User: The target is a GST N-terminal domain-containing protein from Pseudomonadota.

Target sequence: MLTLFHAPRSRSSRIVWLLEELGAPFHLRHVTIRYRDGSGGGPDPANPHPDKKVPALLDSGALVTESAAVATYLADLLPTAGLAPRIGDRDRGAYLTWISWIEGELGPAIFQRFSAGTDAATPAAFEAALHRLDGALTDGPYLLGERFSAADIMLGGTLGWAHDVLPAEGPISAYLARLAARPAFVRAMTRDAAPADDAA

Starting nanobody, numbered sequentially: QVQLVESGGGLVRTGGSLRLSCAASGSGIDIRRTKWYRQAPGLQREWIATISKYAPDEYASSVEGRFTGSRENEETVYLYLNNLEPEDTAVYYCEVSVGGWFVSYWGQGTQVTVSS

In silico complex, binder last:
């Protein structure tokens, strides 16, 4: 039994998208959080996350937190959709490298970009991150080439927070259009805001 | 679901002014970027302005100096149309990006008619 503790337009939104891509049944439990801008209903006693953040995943009582860990855990647990190279596969190292880079380098670079405001020079870390992605996505269609993976879900979900300041044209823009056309992305966007079945 | 409504259009004389509004409703709305377009009868849709939370505002040369945008709050953006000319007659649209998802939302448009 998989339960995702979730708040709309948050770090758990990409996990909703991942679960839709995986096609496995899951319970979506809406909880309140404190959003970065101070909004929202605040910490929720029903949220099992130790810091009352999202995502929090329960797999039959086993708690998994941190988006990268949740994504890796789920894609390995549910291999039928083929969203993770297996241990030993040629692409496994690159896959794990991308997920780590997305959370460890790209996410902070995006945060730094928005902290700088409109009247400061674009931070070098943000420019470097976009340059790397531009190179990686030129030959696409996905980070691992022809293979769509949970790394793409992590990347798309992270870039969604910076969408308004990304280049309007080029490989990154084309990549996001490909991701947005996926049926599971559309379903996830609908489920993101909709009332969950947590009353059952 | 995000619902987007443009308003504030109408009939105005040459040299007049209007304020257009682009308002989004839905759970937790935070407008990040609003692009304004217009479409006159028989012509292609024309980009005229981009109003951004985290980047400088931009204007097409055809409206620069006459049109000014502002963010009212997380849910509403205005476009002030000054010194209107008959050539500004068009249906005006906004396209909105909100934080979190990398898709855009469009309104149905608001008519601006400038008489001689």
């Amino acid at each position: 039994m998989l339960t995702l503790f979730h708040a709309p337009r948050s770090r758990s939104s990409r996990i909703v998208w991942l679960l839709e891509e995986l096609g496995a049944p899951f319970h979506l439990r809406h909880v309140t959080i404190r959003y970065r801008d101070g909004s929202g209903g605040g910490p929720d006693p029903a949220n099992p996350h130790p810091d009352k953040k999202v995502p929090a995943l329960l797999d039959s009582g086993a708690l998994v937190t941190e988006s990268a860990a949740v994504a890796t855990y789920l894609a390995d647990l549910l291999p039928t959709a083929g969203l993770a190279p297996r241990i030993g596969d040629r692409d496994r190292g690159a896959y794990l490298t991308w997920i780590s880079w997305i959370e460890g380098e790209l996410g902070p670079a995006i945060f730094q970009r928005f902290s700088a405001g409109t009247d400061a020079a674009t931070p070098a870390a943000f420019e470097a991150a976009l340059h790397r992605l531009d190179g990686a996505l030129t030959d696409g269609p996905y980070l691992l080439g022809e293979r769509f993976s949970a790394a793409d879900i992590m990347l798309g979900g992270t870039l969604g927070w910076a969408h308004d300041v990304l280049p309007a044209e080029g490989p990154i823009s084309a990549y996001l259009a490909r991701l947005a056309a996926r049926p599971a992305f559309v379903r996830a966007m609908t489920r993101d805001a909709a009332p969950a079945d947590d009353a059952a | 679901q995000v619902q987007l409504v443009e308003s504030g259009g109408g009939l105005v004389r040459t040299g007049g002014s209007l304020r257009l509004s682009c308002a989004a409703s839905g759970s937790g709305i935070d407008i990040r970027r609003t692009k304004w377009y217009r479409q006159a009868p028989g012509l292609q849709r024309e980009w005229i302005a981009t109003i951004s939370k985290y980047a400088p505002d931009e204007y097409a040369s055809s409206v620069e100096g006459r049109f000014t945008g502002s963010r009212e709050n997380e849910e509403t953006v205005y476009l002030y149309l000054n010194n209107l000319e008959p050539e500004d007659t068009a249906v005006y649209y906004c396209e909105v990006s909100v934080g979190g998802w990398f898709v855009s939302y469009w309104g149905q448009g608001t008519q601006v008619t400038v008489s001689s």

Model: The structures, and each change's effect on binding, are computed rather than measured.

User: For binding to the target, is the Y54W + V103L mutant an upgrade or a downgrade?

Model: A large predicted downgrade. In the binder's CDR2, Trp54 keeps tyrosine's backbone hydrogen bond to target Arg113 and its contact with Phe114. In CDR3, Leu103 still rests on target Phe185 and Met189. Elsewhere, binder Asp30 approaches the like-charged target Asp37, and binder Phe102 leaves target Trp17. These shifts may contribute, but neither change can be singled out.

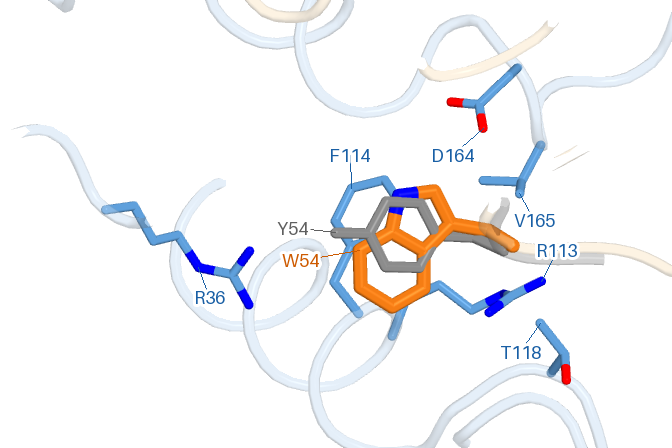
Y54W, with the old side chain gray, the new one orange, and target residues including Arg113 and Phe114 blue. The close-ups each come from a single predicted structure, whose polar contacts are dashed; the text counts only contacts that most of the models share.

User: Does binding get worse or better with R32H + F102L?

Model: Worse, by the prediction. In CDR1, His32 keeps arginine's hydrogen bond to the backbone of target Trp161 but loses its salt bridge to Asp164. Leu102 retains phenylalanine's contacts with target Gly160, His163, Leu176 and Phe185, but no longer reaches Trp17, Gly156, Leu179 or Ala180. Either the lost charge pair or the thinner packing could be responsible.

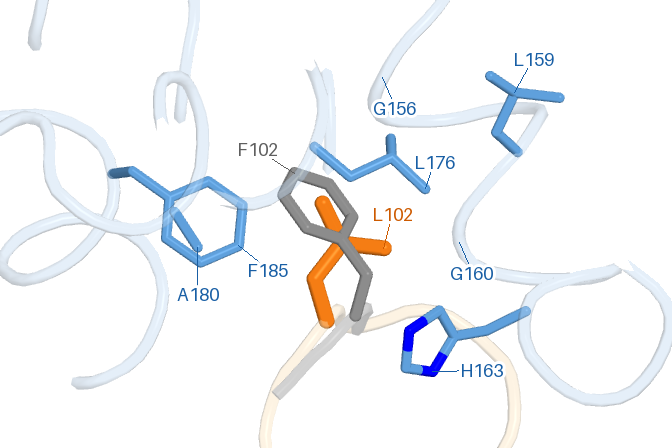
F102L among target Gly160, His163, Leu176 and Phe185.

User: Does G99A weaken the interaction between the binder and the target?

Model: No, the modelled interaction tightens. Gly99 in CDR3 makes a backbone hydrogen bond to target Arg9, whereas Ala99 rests against target Trp161. A methyl group beside that aromatic ring plausibly outweighs both the lost bond and binder Phe102's lost contact with target Trp17. This mutant becomes the running best.

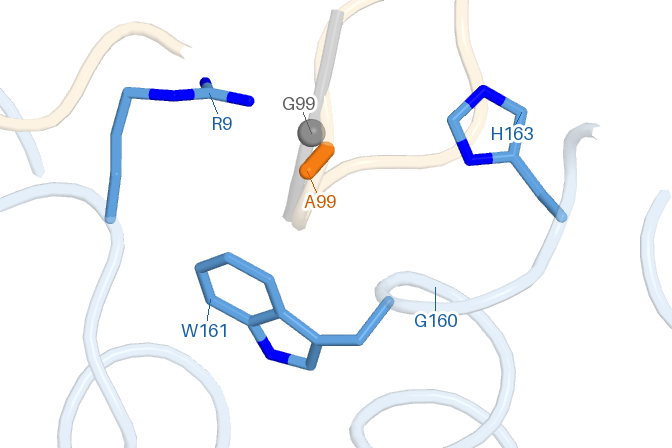
G99A beside target Arg9 and Trp161.

User: Would swapping the running best for the R32H + R33G mutant improve our hit against the target?

Model: No, a large setback is predicted. Both arginines engage target Asp164, Arg32 through a salt bridge and Arg33 through a hydrogen bond to its backbone. His32 only leans on target Trp161, and Gly33 hardly reaches Asp164. The binder shifts, and a new hydrogen bond from its Ser52 to that aspartate apparently cannot replace the arginine pair.

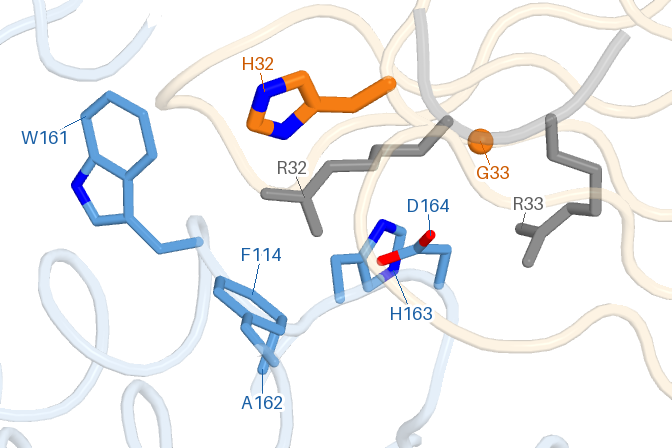
R32H + R33G near target Trp161 and Asp164.

User: Is Y54N + A99Y an upgrade or a downgrade for binding?

Model: A steep downgrade in the prediction. Asn54 still touches target Phe114 and adds hydrogen bonds to Arg113 and Asp164, while Tyr99 takes over alanine's contact with target Trp161. However, binder Ser27 leaves target Pro8, and binder Gly100 loses its backbone hydrogen bond with target Gly160. Removing one ring or accommodating the other may cost more than the new bonds return.

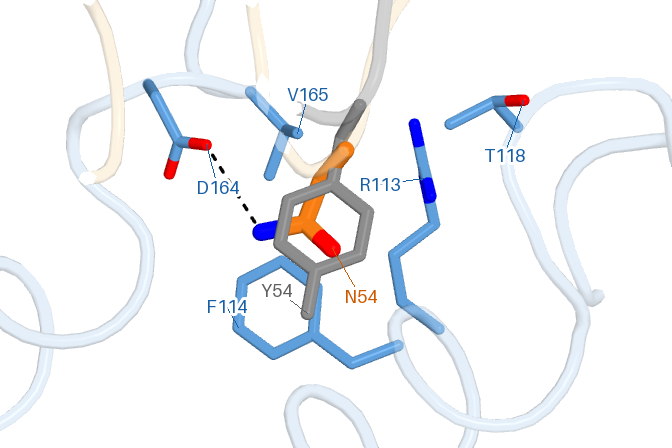
Y54N with target Arg113, Phe114 and Asp164.

User: Can you tell me whether binding gets worse or better with R32F + V98D?

Model: It is expected to get much worse. Phe32 lies against target Phe114 and Trp161 but cannot reproduce arginine's salt bridge or hydrogen bond. In CDR3, Asp98 pairs with target Arg9, which valine only grazes. The binder repositions, and its Arg33 and Gly100 lose their hydrogen bonds to the target backbone. One new charge pair seems poor compensation.

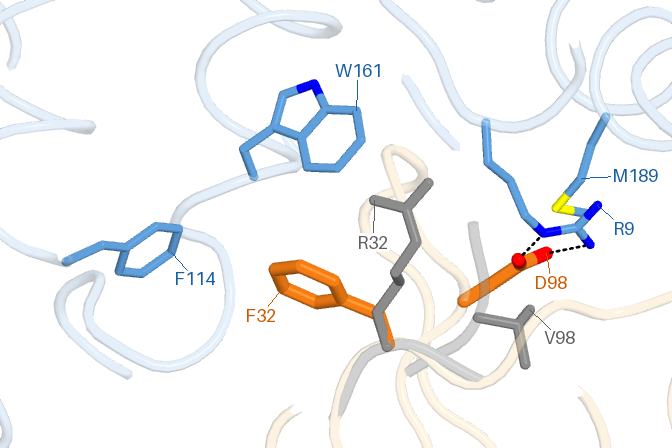
R32F + V98D near target Arg9, Phe114 and Trp161, with the old binder laid onto the new pose.

User: Does G100I weaken the interaction?

Model: No, the computed interaction is essentially unaffected. Ile100 in CDR3 preserves glycine's backbone hydrogen bond with target Gly160 and adds side-chain packing against Arg9 and Trp161, while binder Phe102 loses touch with target Gly156. The extra packing brings no clear gain, so the running best still carries only G99A.

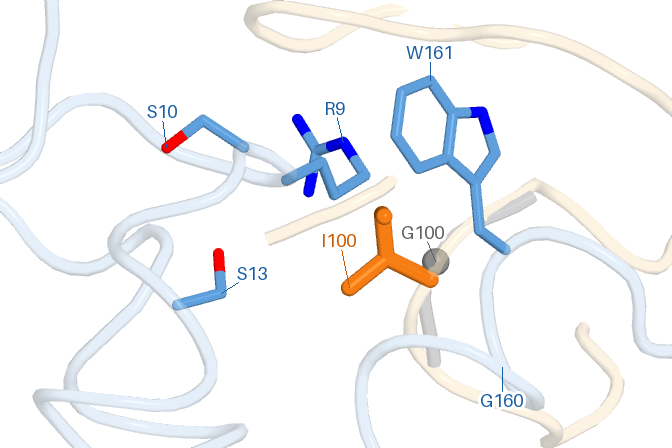
G100I beside target Arg9, Gly160 and Trp161.

User: Would swapping the running best for G100I + F102P improve our hit?

Model: Yes, a predicted improvement. Ile100 again meets target Arg9, Gly160 and Trp161, though binder Ala99 leaves Trp161. Pro102 covers less than phenylalanine, keeping target His163, Leu176 and Phe185. Since G100I alone is neutral, proline appears to help in this setting, perhaps because its ring restricts the backbone and steadies CDR3. Both changes join the running best.

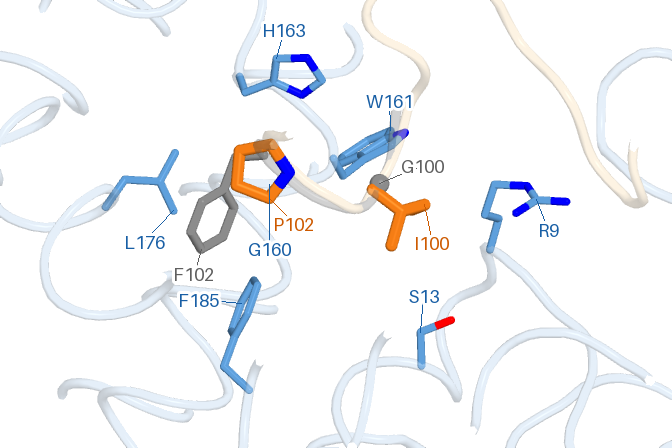
G100I + F102P with target Arg9, Trp161, His163, Leu176 and Phe185.

User: For binding, is S27A an upgrade or a downgrade?

Model: An upgrade, as modelled. Ala27 in CDR1 does just what serine does, touching target Pro8 and making a backbone hydrogen bond to Arg9. Dropping a hydroxyl beside a nonpolar proline may help, but the contacts themselves do not explain the gain. S27A is carried forward.

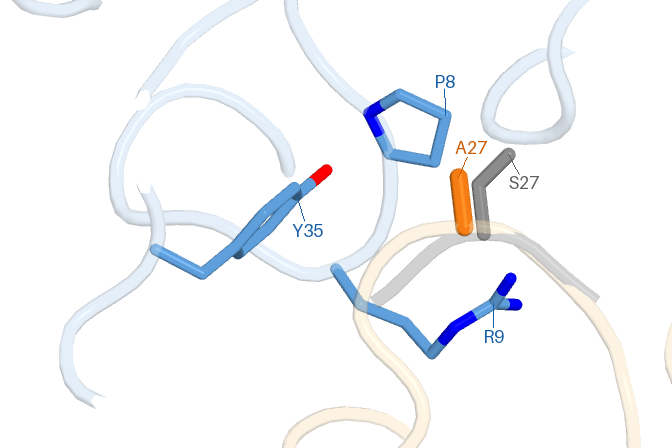
S27A near target Pro8, Arg9 and Tyr35.

User: Does binding get worse or better with G28N?

Model: Worse, the prediction says. Gly28 in CDR1 only brushes the target, whereas Asn28 hydrogen-bonds to the backbone of target Arg9 and lies against Tyr35. Binder framework residue Glu74 stops touching target Asp37. These contacts offer no clear explanation, though the loop may need glycine's backbone freedom. Gly28 stays.

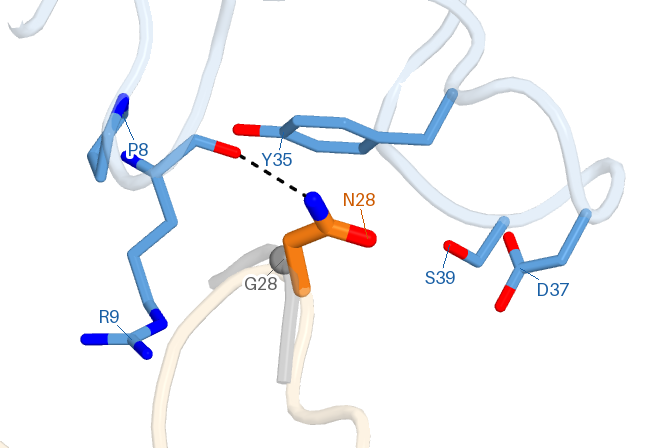
G28N beside target Arg9, Tyr35 and Asp37.

User: Does W101I weaken the interaction with the target?

Model: Yes, it greatly weakens the predicted interaction. Trp101 in CDR3 spans target Ser13, Phe185, Ala188, Met189 and Asp192, and hydrogen-bonds to that aspartate. Ile101 reaches only Met189, and binder Pro102 also leaves target Phe185. Hydrophobicity alone seems insufficient here, since isoleucine has neither the broad ring nor its hydrogen-bond donor.

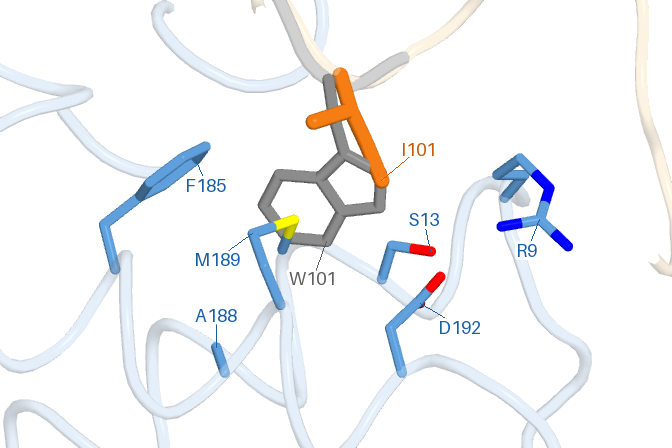
W101I among target Ser13, Phe185, Met189 and Asp192.

User: Would swapping the running best for V98L improve our hit?

Model: No, it is computed to be a lateral move. Val98 only skims target Arg9 and His163. The longer Leu98 settles against Arg9 and makes a backbone hydrogen bond to His163, yet these added contacts bring no evident benefit. Val98 stays.

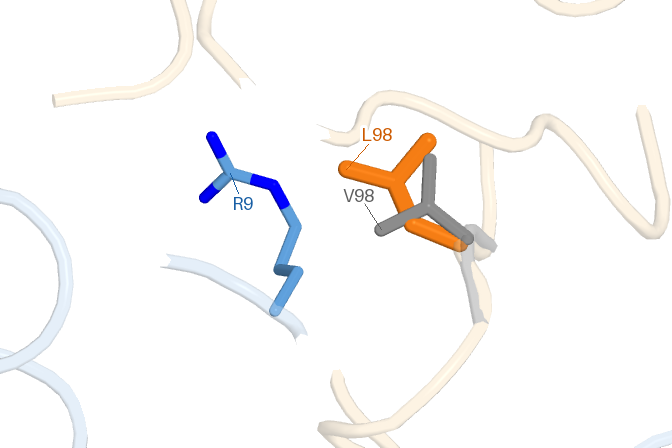
V98L next to target Arg9.

User: Is the R32L + R33H mutant an upgrade or a downgrade?

Model: A large downgrade is expected. Leu32 touches target His163 and Asp164 but gives up arginine's salt bridge and its hydrogen bond to Trp161. His33 still hydrogen-bonds to target Asp164, while binder Pro102 leaves target Leu176. With leucine uncharged and histidine mostly neutral, the aspartate probably lacks a positive partner.

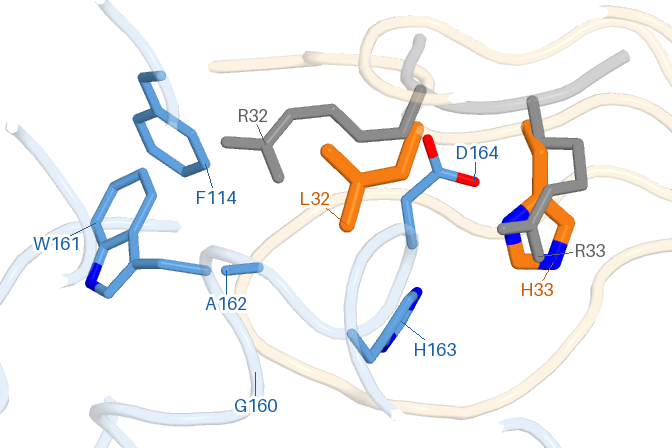
R32L + R33H near target Trp161, His163 and Asp164.

User: Can you tell me whether binding gets worse or better with Y54I?

Model: Far worse, as predicted. In the running best, Tyr54 sits against target Phe114 and Val165 and makes a backbone hydrogen bond to Arg113. Ile54 keeps only Val165. A flat ring probably suits Phe114 better than a short, branched chain, although the earlier mutant containing Trp54 cautions against assuming that any aromatic will do.

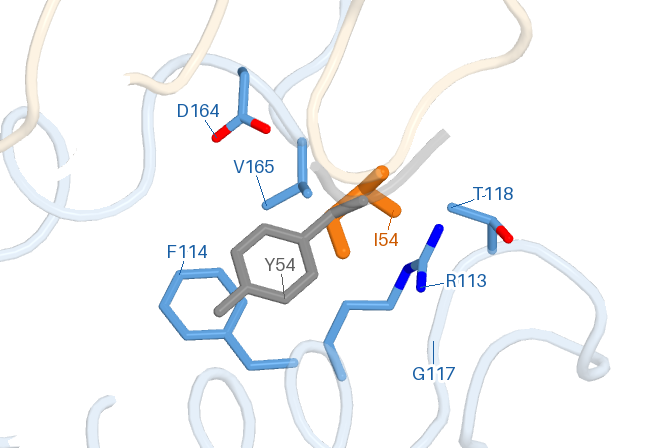
Y54I with target Arg113, Phe114 and Val165.

User: Does I29V + R32Y weaken the interaction?

Model: Yes, the modelled interaction weakens sharply. Position 29 in CDR1 hardly meets the target with either residue. Tyr32 keeps the hydrogen bond to the backbone of target Trp161 and touches His163 and Asp164, but loses the salt bridge. Binder Arg33 now pairs with that aspartate without rescuing the mutant. This suggests that the charge's placement matters, though I29V could also contribute.

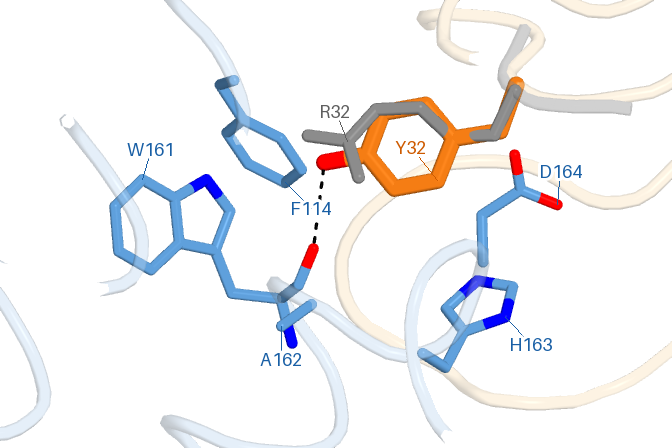
R32Y beside target Trp161, His163 and Asp164.

User: Would swapping the running best for I100G improve our hit?

Model: No, a predicted setback. Restoring glycine removes the packing against target Arg9 and Trp161, and the backbone hydrogen bond moves from target Gly160 to Trp161. Isoleucine, neutral when introduced alone, thus matters in this design, possibly because it works together with binder Pro102. Ile100 stays.

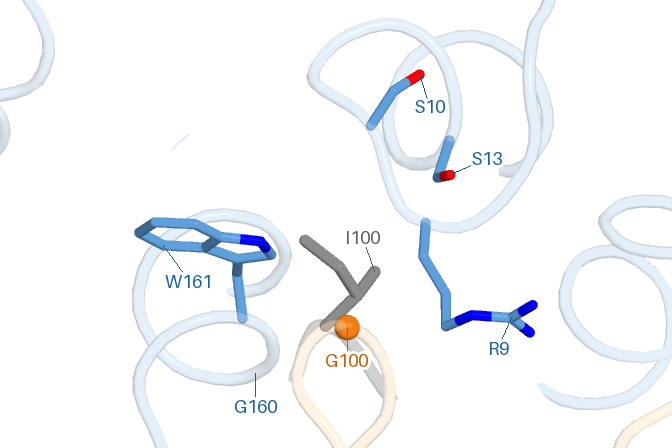
I100G near target Arg9, Gly160 and Trp161.

User: Which design is best overall?

Model: The mutant carrying S27A + G99A + G100I + F102P is predicted to bind far better than the starting nanobody, with a confidently modelled interface.

Its sequence is: QVQLVESGGGLVRTGGSLRLSCAASGAGIDIRRTKWYRQAPGLQREWIATISKYAPDEYASSVEGRFTGSRENEETVYLYLNNLEPEDTAVYYCEVSVAIWPVSYWGQGTQVTVSS

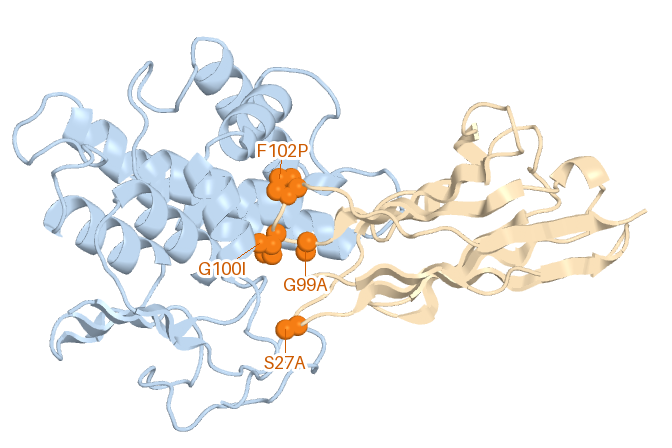
The whole final complex, with the target pale blue, the binder pale orange and side chains that differ from the start as orange spheres.

User: What does this target want from a binder?

Model: In CDR3, the predictions favor tryptophan at 101, covering target Phe185 and Met189 and hydrogen-bonding to Asp192. Around it they favor a small Ala99, a hydrophobic Ile100 against target Arg9 and Trp161, and a rigid Pro102 against target His163, Leu176 and Phe185.

In CDR1, they favor alanine at 27, glycine at 28, and arginines at 32 and 33 facing target Asp164. Every mutant lacking Arg32 fares worse, although each also carries another change. In CDR2, they favor tyrosine at 54, against target Phe114 and Val165.

They argue against removing the arginines' charge, trading binder Tyr54 or Trp101 for isoleucine, or putting asparagine at 28. Extra contacts alone are no guarantee of better predicted binding, and a residue's value can depend on its neighbors in the loop.